# Shaping a nanobody interface against a Flavobacteriaceae endonuclease

The starting design was a nanobody (VHH) that could not be placed with confidence on its target, an endonuclease from Flavobacteriaceae. All structures and binding effects described here were predicted by computation, and none was measured.

Target sequence: MTQSKSSSFIIYKAENTQNGFVYVGATKKSIDDRKKDHLKKSKKGKSYAFQNAIATYGAEVFRWEQIDTAVSTNELAKKEKEYILEYNSKEQGYNSDSGGGIQKTVYQYDMLTGVLVNKYSNLTLAGALVDLNKQDLSSVCLSVNKVCKGFYWTYGCYDKFPLAKDKRRKKVAQYTLEGKLIKEFNSVAEASKYSGCNKTSIAKVCREERKTCGGCFWEYL

Starting nanobody: QVQLQESGGGLVQAGGSLRLSCAASGSISNIEYMGWYRQAPGKEREFVAAITSSGSTVYADSVKGRFTISRDNAKNTVYLQMNSLKPEDTAVYYCAVARGTFSDLPYWGQGTQVTVSS

Predicted complex (target, then binder):
Amino acid sequence: MTQSKSSSFIIYKAENTQNGFVYVGATKKSIDDRKKDHLKKSKKGKSYAFQNAIATYGAEVFRWEQIDTAVSTNELAKKEKEYILEYNSKEQGYNSDSGGGIQKTVYQYDMLTGVLVNKYSNLTLAGALVDLNKQDLSSVCLSVNKVCKGFYWTYGCYDKFPLAKDKRRKKVAQYTLEGKLIKEFNSVAEASKYSGCNKTSIAKVCREERKTCGGCFWEYL
Amino acid sequence: QVQLQESGGGLVQAGGSLRLSCAASGSISNIEYMGWYRQAPGKEREFVAAITSSGSTVYADSVKGRFTISRDNAKNTVYLQMNSLKPEDTAVYYCAVARGTFSDLPYWGQGTQVTVSS
Repeated sequence: MTQSKSSSFIIYKAENTQNGFVYVGATKKSIDDRKKDHLKKSKKGKSYAFQNAIATYGAEVFRWEQIDTAVSTNELAKKEKEYILEYNSKEQGYNSDSGGGIQKTVYQYDMLTGVLVNKYSNLTLAGALVDLNKQDLSSVCLSVNKVCKGFYWTYGCYDKFPLAKDKRRKKVAQYTLEGKLIKEFNSVAEASKYSGCNKTSIAKVCREERKTCGGCFWEYL
Repeated sequence: QVQLQESGGGLVQAGGSLRLSCAASGSISNIEYMGWYRQAPGKEREFVAAITSSGSTVYADSVKGRFTISRDNAKNTVYLQMNSLKPEDTAVYYCAVARGTFSDLPYWGQGTQVTVSS
């Protein structure tokens, strides 16, 4: 019932009372609604370990308990991971992986303006629309750069995606061998495009791993 | 070096149509991303539409259902079919192309004026 605009997320465990094995899950729904989802999937015959356990032991042997909350999908995924480790539910339990696999809203921002262009209810839908499997798209969302196919991909919701504020976009200055400034650039990539010098070579000169590139000195600003 | 040439802009009555073209030439390889942007006087440049090399398209909400982006990969050309034009569509329209990776700098066209009169 609760698709809340001020999101409240639940982390829960389902414990098999016959053997003590645990499934750790996370949801935006109530525990009762999520329980119904698991029961439905357990009847389809193609299931993860938990759904198979429900089919094998019966739903009534499981005790369901909320164990935490989260205020964002990223916090929820992090906490799910931590609880899976705490309860050892991947190796001696019903979790198929180490967590972080809950359905998260995926946000797509235009790379050039940072404007939100789409959002997707899950990785599978987002990936299908850009010809990526969900593992590849998840890796992009978790990467530092978050860029793929001309878009930023993230689980974070922004009014406008923050462009170009990390160390890898350091400004760079080009000098003659006599030390006179030729031009300043907003990044090594820009300097490379206009000078014809390899990006790696310019960066090495800036890091003092190489003396010159293209007959010029280069410095980070 | 990549050079972009926009064409197809002009003056049109509200409800009319225009088709913009943008041809990329020069040292071109592996253009993954092609897009259209627009900028009205006194406003920030805004996203209009984009298309990937496989043909996947994305549109700003303000143009969905009215504009259609397409591309010809053999000619490195992107098109924007603009139907049901409104006065608020008046802007300078820019094309941009990129390989679509973090380290890739986009190339921008010089822009073409689209003016939609009442």

Residues are numbered sequentially along each chain, not by an antibody scheme. Every edit was made to the nanobody, on the best design so far, called the template.

## CDR1 and CDR2

The first design combined E32D, a shorter acid in CDR1, with Y59I in CDR2. Neither original residue had contacts that could be assigned. The pair was predicted to impair binding, and the pose remained too uncertain to suggest why.

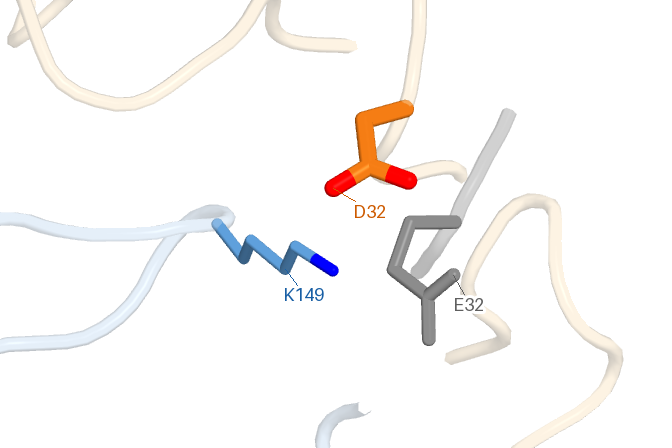
E32D beside target K149, with the old side chain in gray, the new one in orange and the target in blue. Each close-up shows one of several predicted models, with close polar atoms joined by dashes; the discussion ignores those that don't recur across predictions.

T52I replaced a small polar CDR2 residue, likewise without defined partners, with a hydrophobic one. This design was superior by the score and became the template. A pose emerged in which I52 lay against target V130 and F151, nonpolar neighbours that probably suited isoleucine better than threonine's hydroxyl.

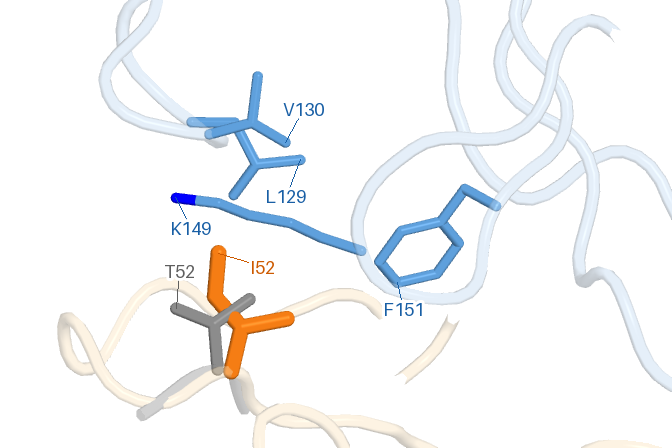
T52I among target L129, V130, K149 and F151.

Y33P and I52R came next. Binder Y33 had hydrogen-bonded to target D110 and rested on target G150 and F151, the latter shared with binder I52. By the model, the design was far less likely to bind, and it had no reliable placement. Proline removed a hydrogen-bonding ring while arginine brought charge to a nonpolar patch; either could have been responsible.

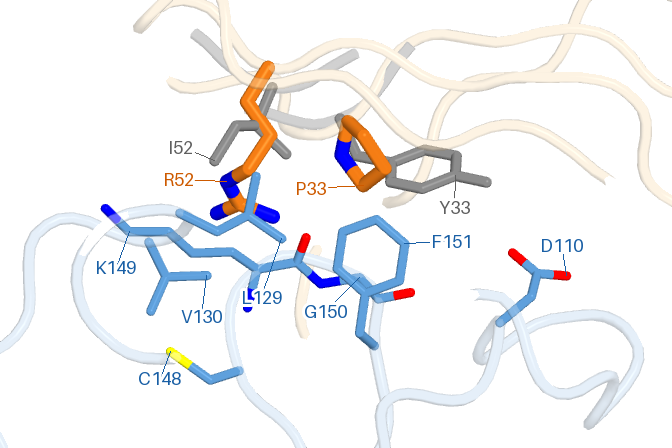
I52R and Y33P, laid onto the template's pose, near target D110, V130, G150 and F151.

## CDR3 and the surface facing CDR2

Y107K changed a CDR3 tyrosine that leaned on target K193. Predicted binding was essentially unchanged, and the edit was not kept. The new lysine found no lasting partner, while binder I52 gained contact with target K149 and binder F102 with target Y152. The tyrosine's contact seemed dispensable, or was offset by these gains.

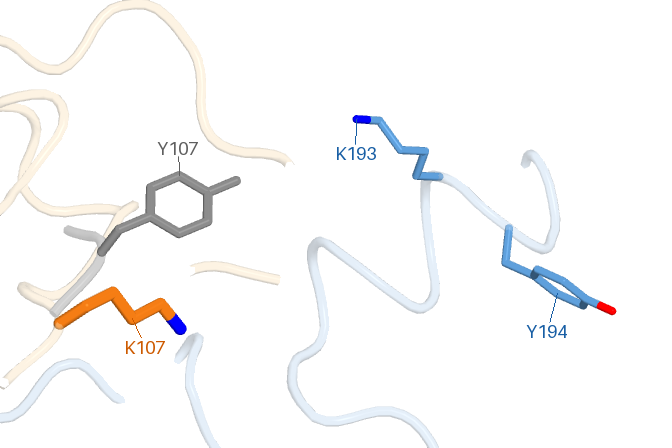
Y107K beside target K193 and Y194.

V58W in CDR2 was paired with F102K in CDR3. The valine had touched target V117 and F151, and the phenylalanine target N145, V147, D166, R168 and R169. Together the edits were predicted to stabilize the complex greatly, and both entered the template.

Binder W58 spread across target Q108, V117, L129, V130 and F151, with hydrogen bonds to target Q108 and Y120. Binder K102 retained only target N145 and V147, and binder I52 picked up target K149. Tryptophan's broad ring and polar NH plausibly suited this nonpolar patch with its polar rim, although the design did not separate the two edits.

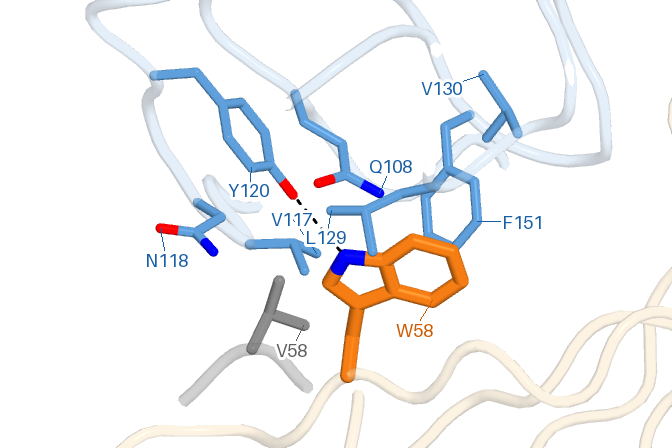
V58W among target Q108, V117, Y120, L129, V130 and F151.

A50I, I52Q and W58S all fell in CDR2. The alanine had met target F151, the isoleucine target V130 and K149, and the tryptophan the patch just described. The result was far inferior by the score, and the pose became uncertain. Replacing two hydrophobic side chains with polar ones probably removed important packing, though crowding at binder position 50 was also possible.

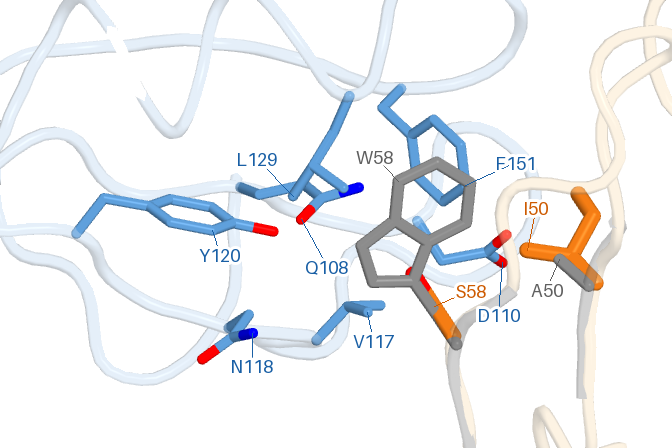
W58S and A50I, laid onto the template's pose, near target Q108, V117, Y120 and F151.

Another design joined S54Y, W58Y and A96K. Besides the tryptophan, it altered a serine hydrogen-bonded to target D131 and an alanine that grazed target L112. Binding was predicted to be severely impaired, and no dependable pose remained. Tyrosine may have covered the tryptophan's site poorly, but bulk at binder position 54 or charge at 96 could equally have been the cause.

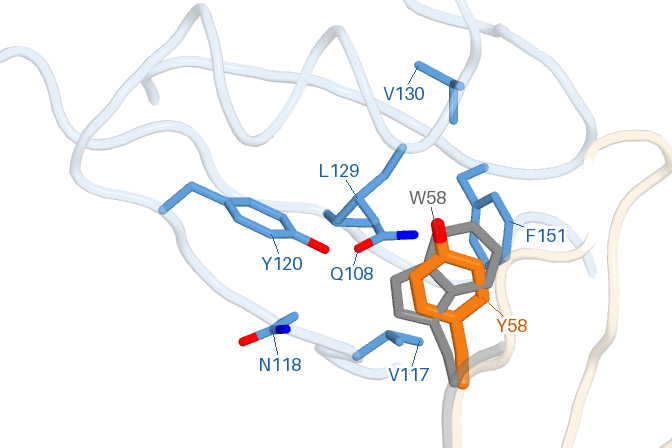
W58Y, laid onto the template's pose, with target Q108, V117, Y120 and F151.

A50T, S56N and P106V changed residues resting on target F151, L129 and L112, respectively; the serine also hydrogen-bonded to the backbone of target L129. The model rated this design less likely to bind. All three replacements kept those interactions, and the only loss was between binder W58 and target V130, so the contacts explained little of the decline.

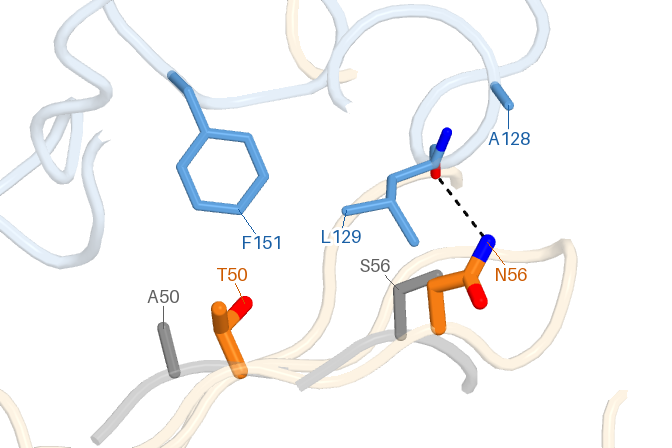
S56N and A50T with target A128, L129 and F151.

## Around the target's K149 loop

S56Y, G100Y and L105I were made together. Binder S56 had bonded to the backbone of target L129, and binder G100 had formed backbone-to-backbone hydrogen bonds with target K149 and G150. The leucine had no consistent partner. These edits were predicted to destabilize the complex.

The nanobody shifted, with neither Y100 nor I105 steadily engaged. Binder Y56 touched target L129 without the hydrogen bond, and binder W58 lost target V130. The missing hydrogen bonds offered a likely reason, perhaps because glycine had allowed a close backbone approach that tyrosine could not.

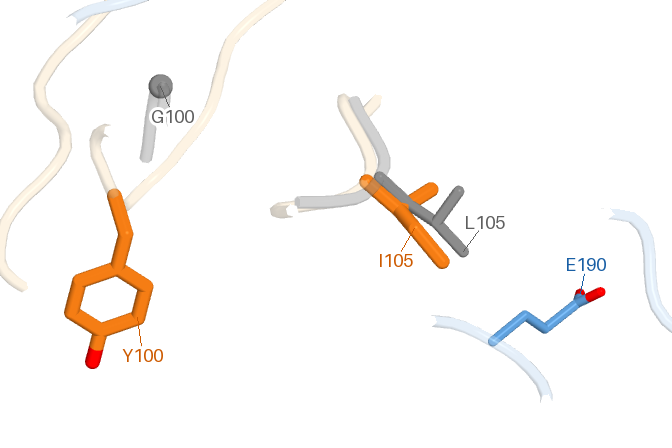
G100Y and L105I near target E190, with the template laid onto the new pose.

W58V and G100N altered both the tryptophan bonded to target Q108 and Y120 and the glycine paired with the target loop. By the score, this design was far inferior. In a shifted pose, V58 touched target V117, L129 and F151 without hydrogen bonds, and N100 made no lasting contact. Binder A50 also lost target F151, and binder K102 lost target N145. Weakening two attachment points at once probably accounted for the size of the drop.

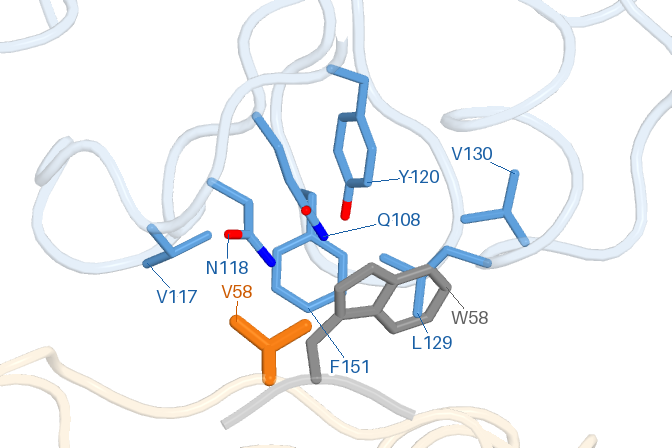
W58V among target Q108, V117, Y120, L129 and F151.

Y33L alone replaced the CDR1 tyrosine that bonded to target D110 and lay on target G150 and F151. It was predicted to impair binding. Leucine preserved the packing but could not supply the hydrogen bond, which suggested that the tyrosine hydroxyl mattered. New contacts from binder L105 to target A189 and from binder Y107 to target K193 did not compensate.

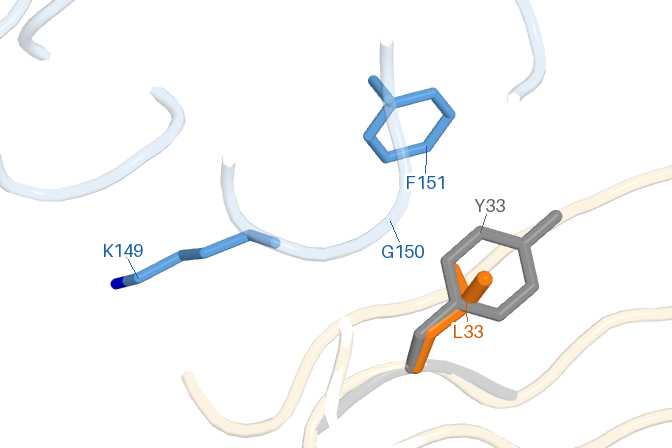
Y33L beside target K149, G150 and F151, with the template laid onto the new pose.

## CDR3 and the interface rim

T101V, D104N and L105R changed a loosely engaged stretch of CDR3. The threonine had only brushed target M111 and V147, and the other two residues had no regular partners. The combination was predicted to improve binding and became the template.

As the pose shifted, binder V101 packed against target K149 and made a backbone-to-backbone hydrogen bond with it, while binder G100 gave up its bonds to that loop. Binder N104 met target M111, and binder R105 formed a salt bridge with target E208. Elsewhere, binder R99 gained a salt bridge to target E219, binder Y33 reached target K149, and binder K102 left target N145. A more positive CDR3 plausibly complemented the two glutamates, but no single edit could be credited.

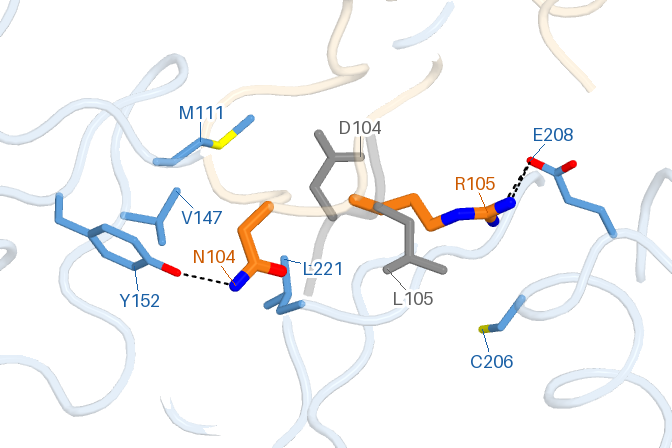
L105R and D104N near target M111, V147 and E208, with the previous template laid onto the new pose.

N104D restored the acid where asparagine lay against target M111. The design was about as likely to bind, by the model, and the template kept N104. Aspartate made the same contact, implying that the preceding gain owed more to T101V, L105R or both.

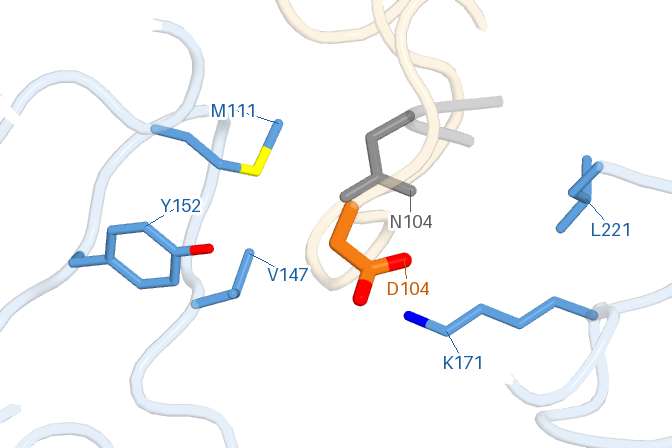
N104D with target M111, V147, Y152, K171 and L221.

N104D was then combined with N30S and W58V. Binder N30 had skimmed target Y175 and G179, while the tryptophan still bonded to target Q108 and Y120. The complex was predicted to be destabilized.

Binder S30 had no steady partner, D104 made only glancing contacts, and V58 touched target V117, L129 and F151 without hydrogen bonds. Binder S56 gained packing on target L129, but binder E32 lost its salt bridge to target K149. Since N104D alone was neutral and binder N30 peripheral, removal of the tryptophan was the likeliest cause.

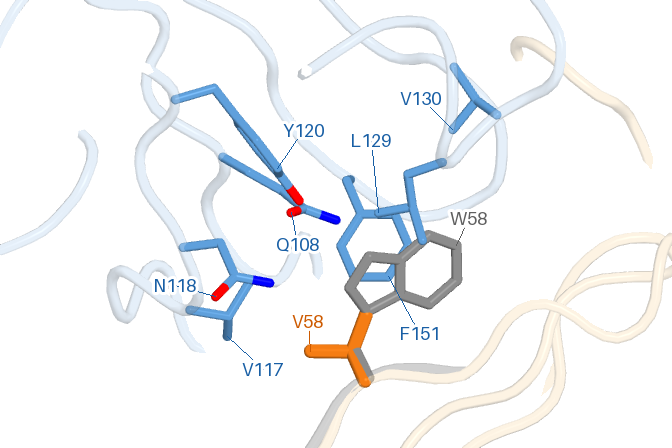
W58V with target Q108, V117, Y120, V130 and F151.

S29T added a methyl group to a CDR1 serine in faint contact with target E178 and G179. The design was comparable by the score and was not adopted. Threonine made no persistent contact, consistent with a position that contributed little.

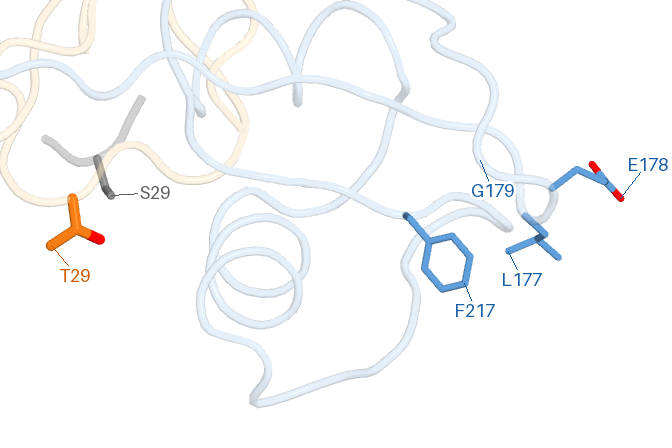
S29T near target L177, E178, G179 and F217.

## The interface as a whole

The best design carried T52I, V58W, T101V, F102K, D104N and L105R. It had a confidently modelled interface and was far superior to the start by the score.

Final nanobody: QVQLQESGGGLVQAGGSLRLSCAASGSISNIEYMGWYRQAPGKEREFVAAIISSGSTWYADSVKGRFTISRDNAKNTVYLQMNSLKPEDTAVYYCAVARGVKSNRPYWGQGTQVTVSS

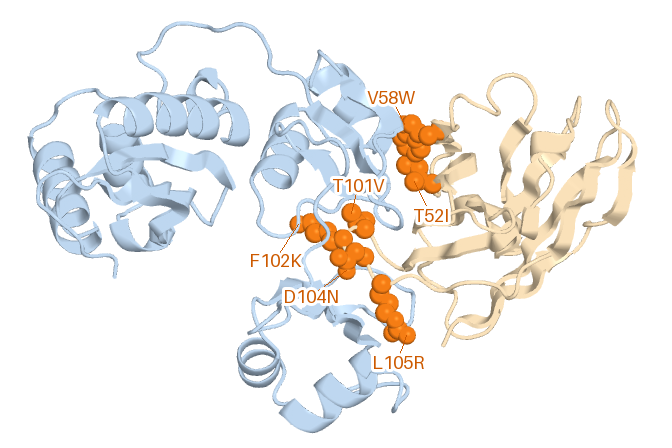
The final complex, with the target in pale blue, the binder in pale orange and side chains that differ from the start as orange spheres.

The predictions favored a binder that covered the target's V117, V130 and F151 patch from CDR2, with tryptophan at 58 and a hydrophobic residue such as isoleucine at 52. Small serines at binder positions 54 and 56 supplied hydrogen bonds alongside. In CDR1, the preferred design had tyrosine at 33 for target D110 and glutamate at 32 for target K149. Its CDR3 paired with the backbone of target K149 through V101 and directed arginines at 99 and 105 toward target E219 and E208.

The unedited framework also took part: binder Y37 and F47 met target D110, binder W108 lay on target L112, and binder E44 formed a salt bridge with target K160. Binder positions 29, 104 and 107 tolerated the replacements tried. The predictions argued against losing the hydrogen-bonding ring at binder position 33 and, on the evidence of combined edits only, against a smaller residue at 58, a polar or charged one at 52, or a side chain in place of glycine at 100.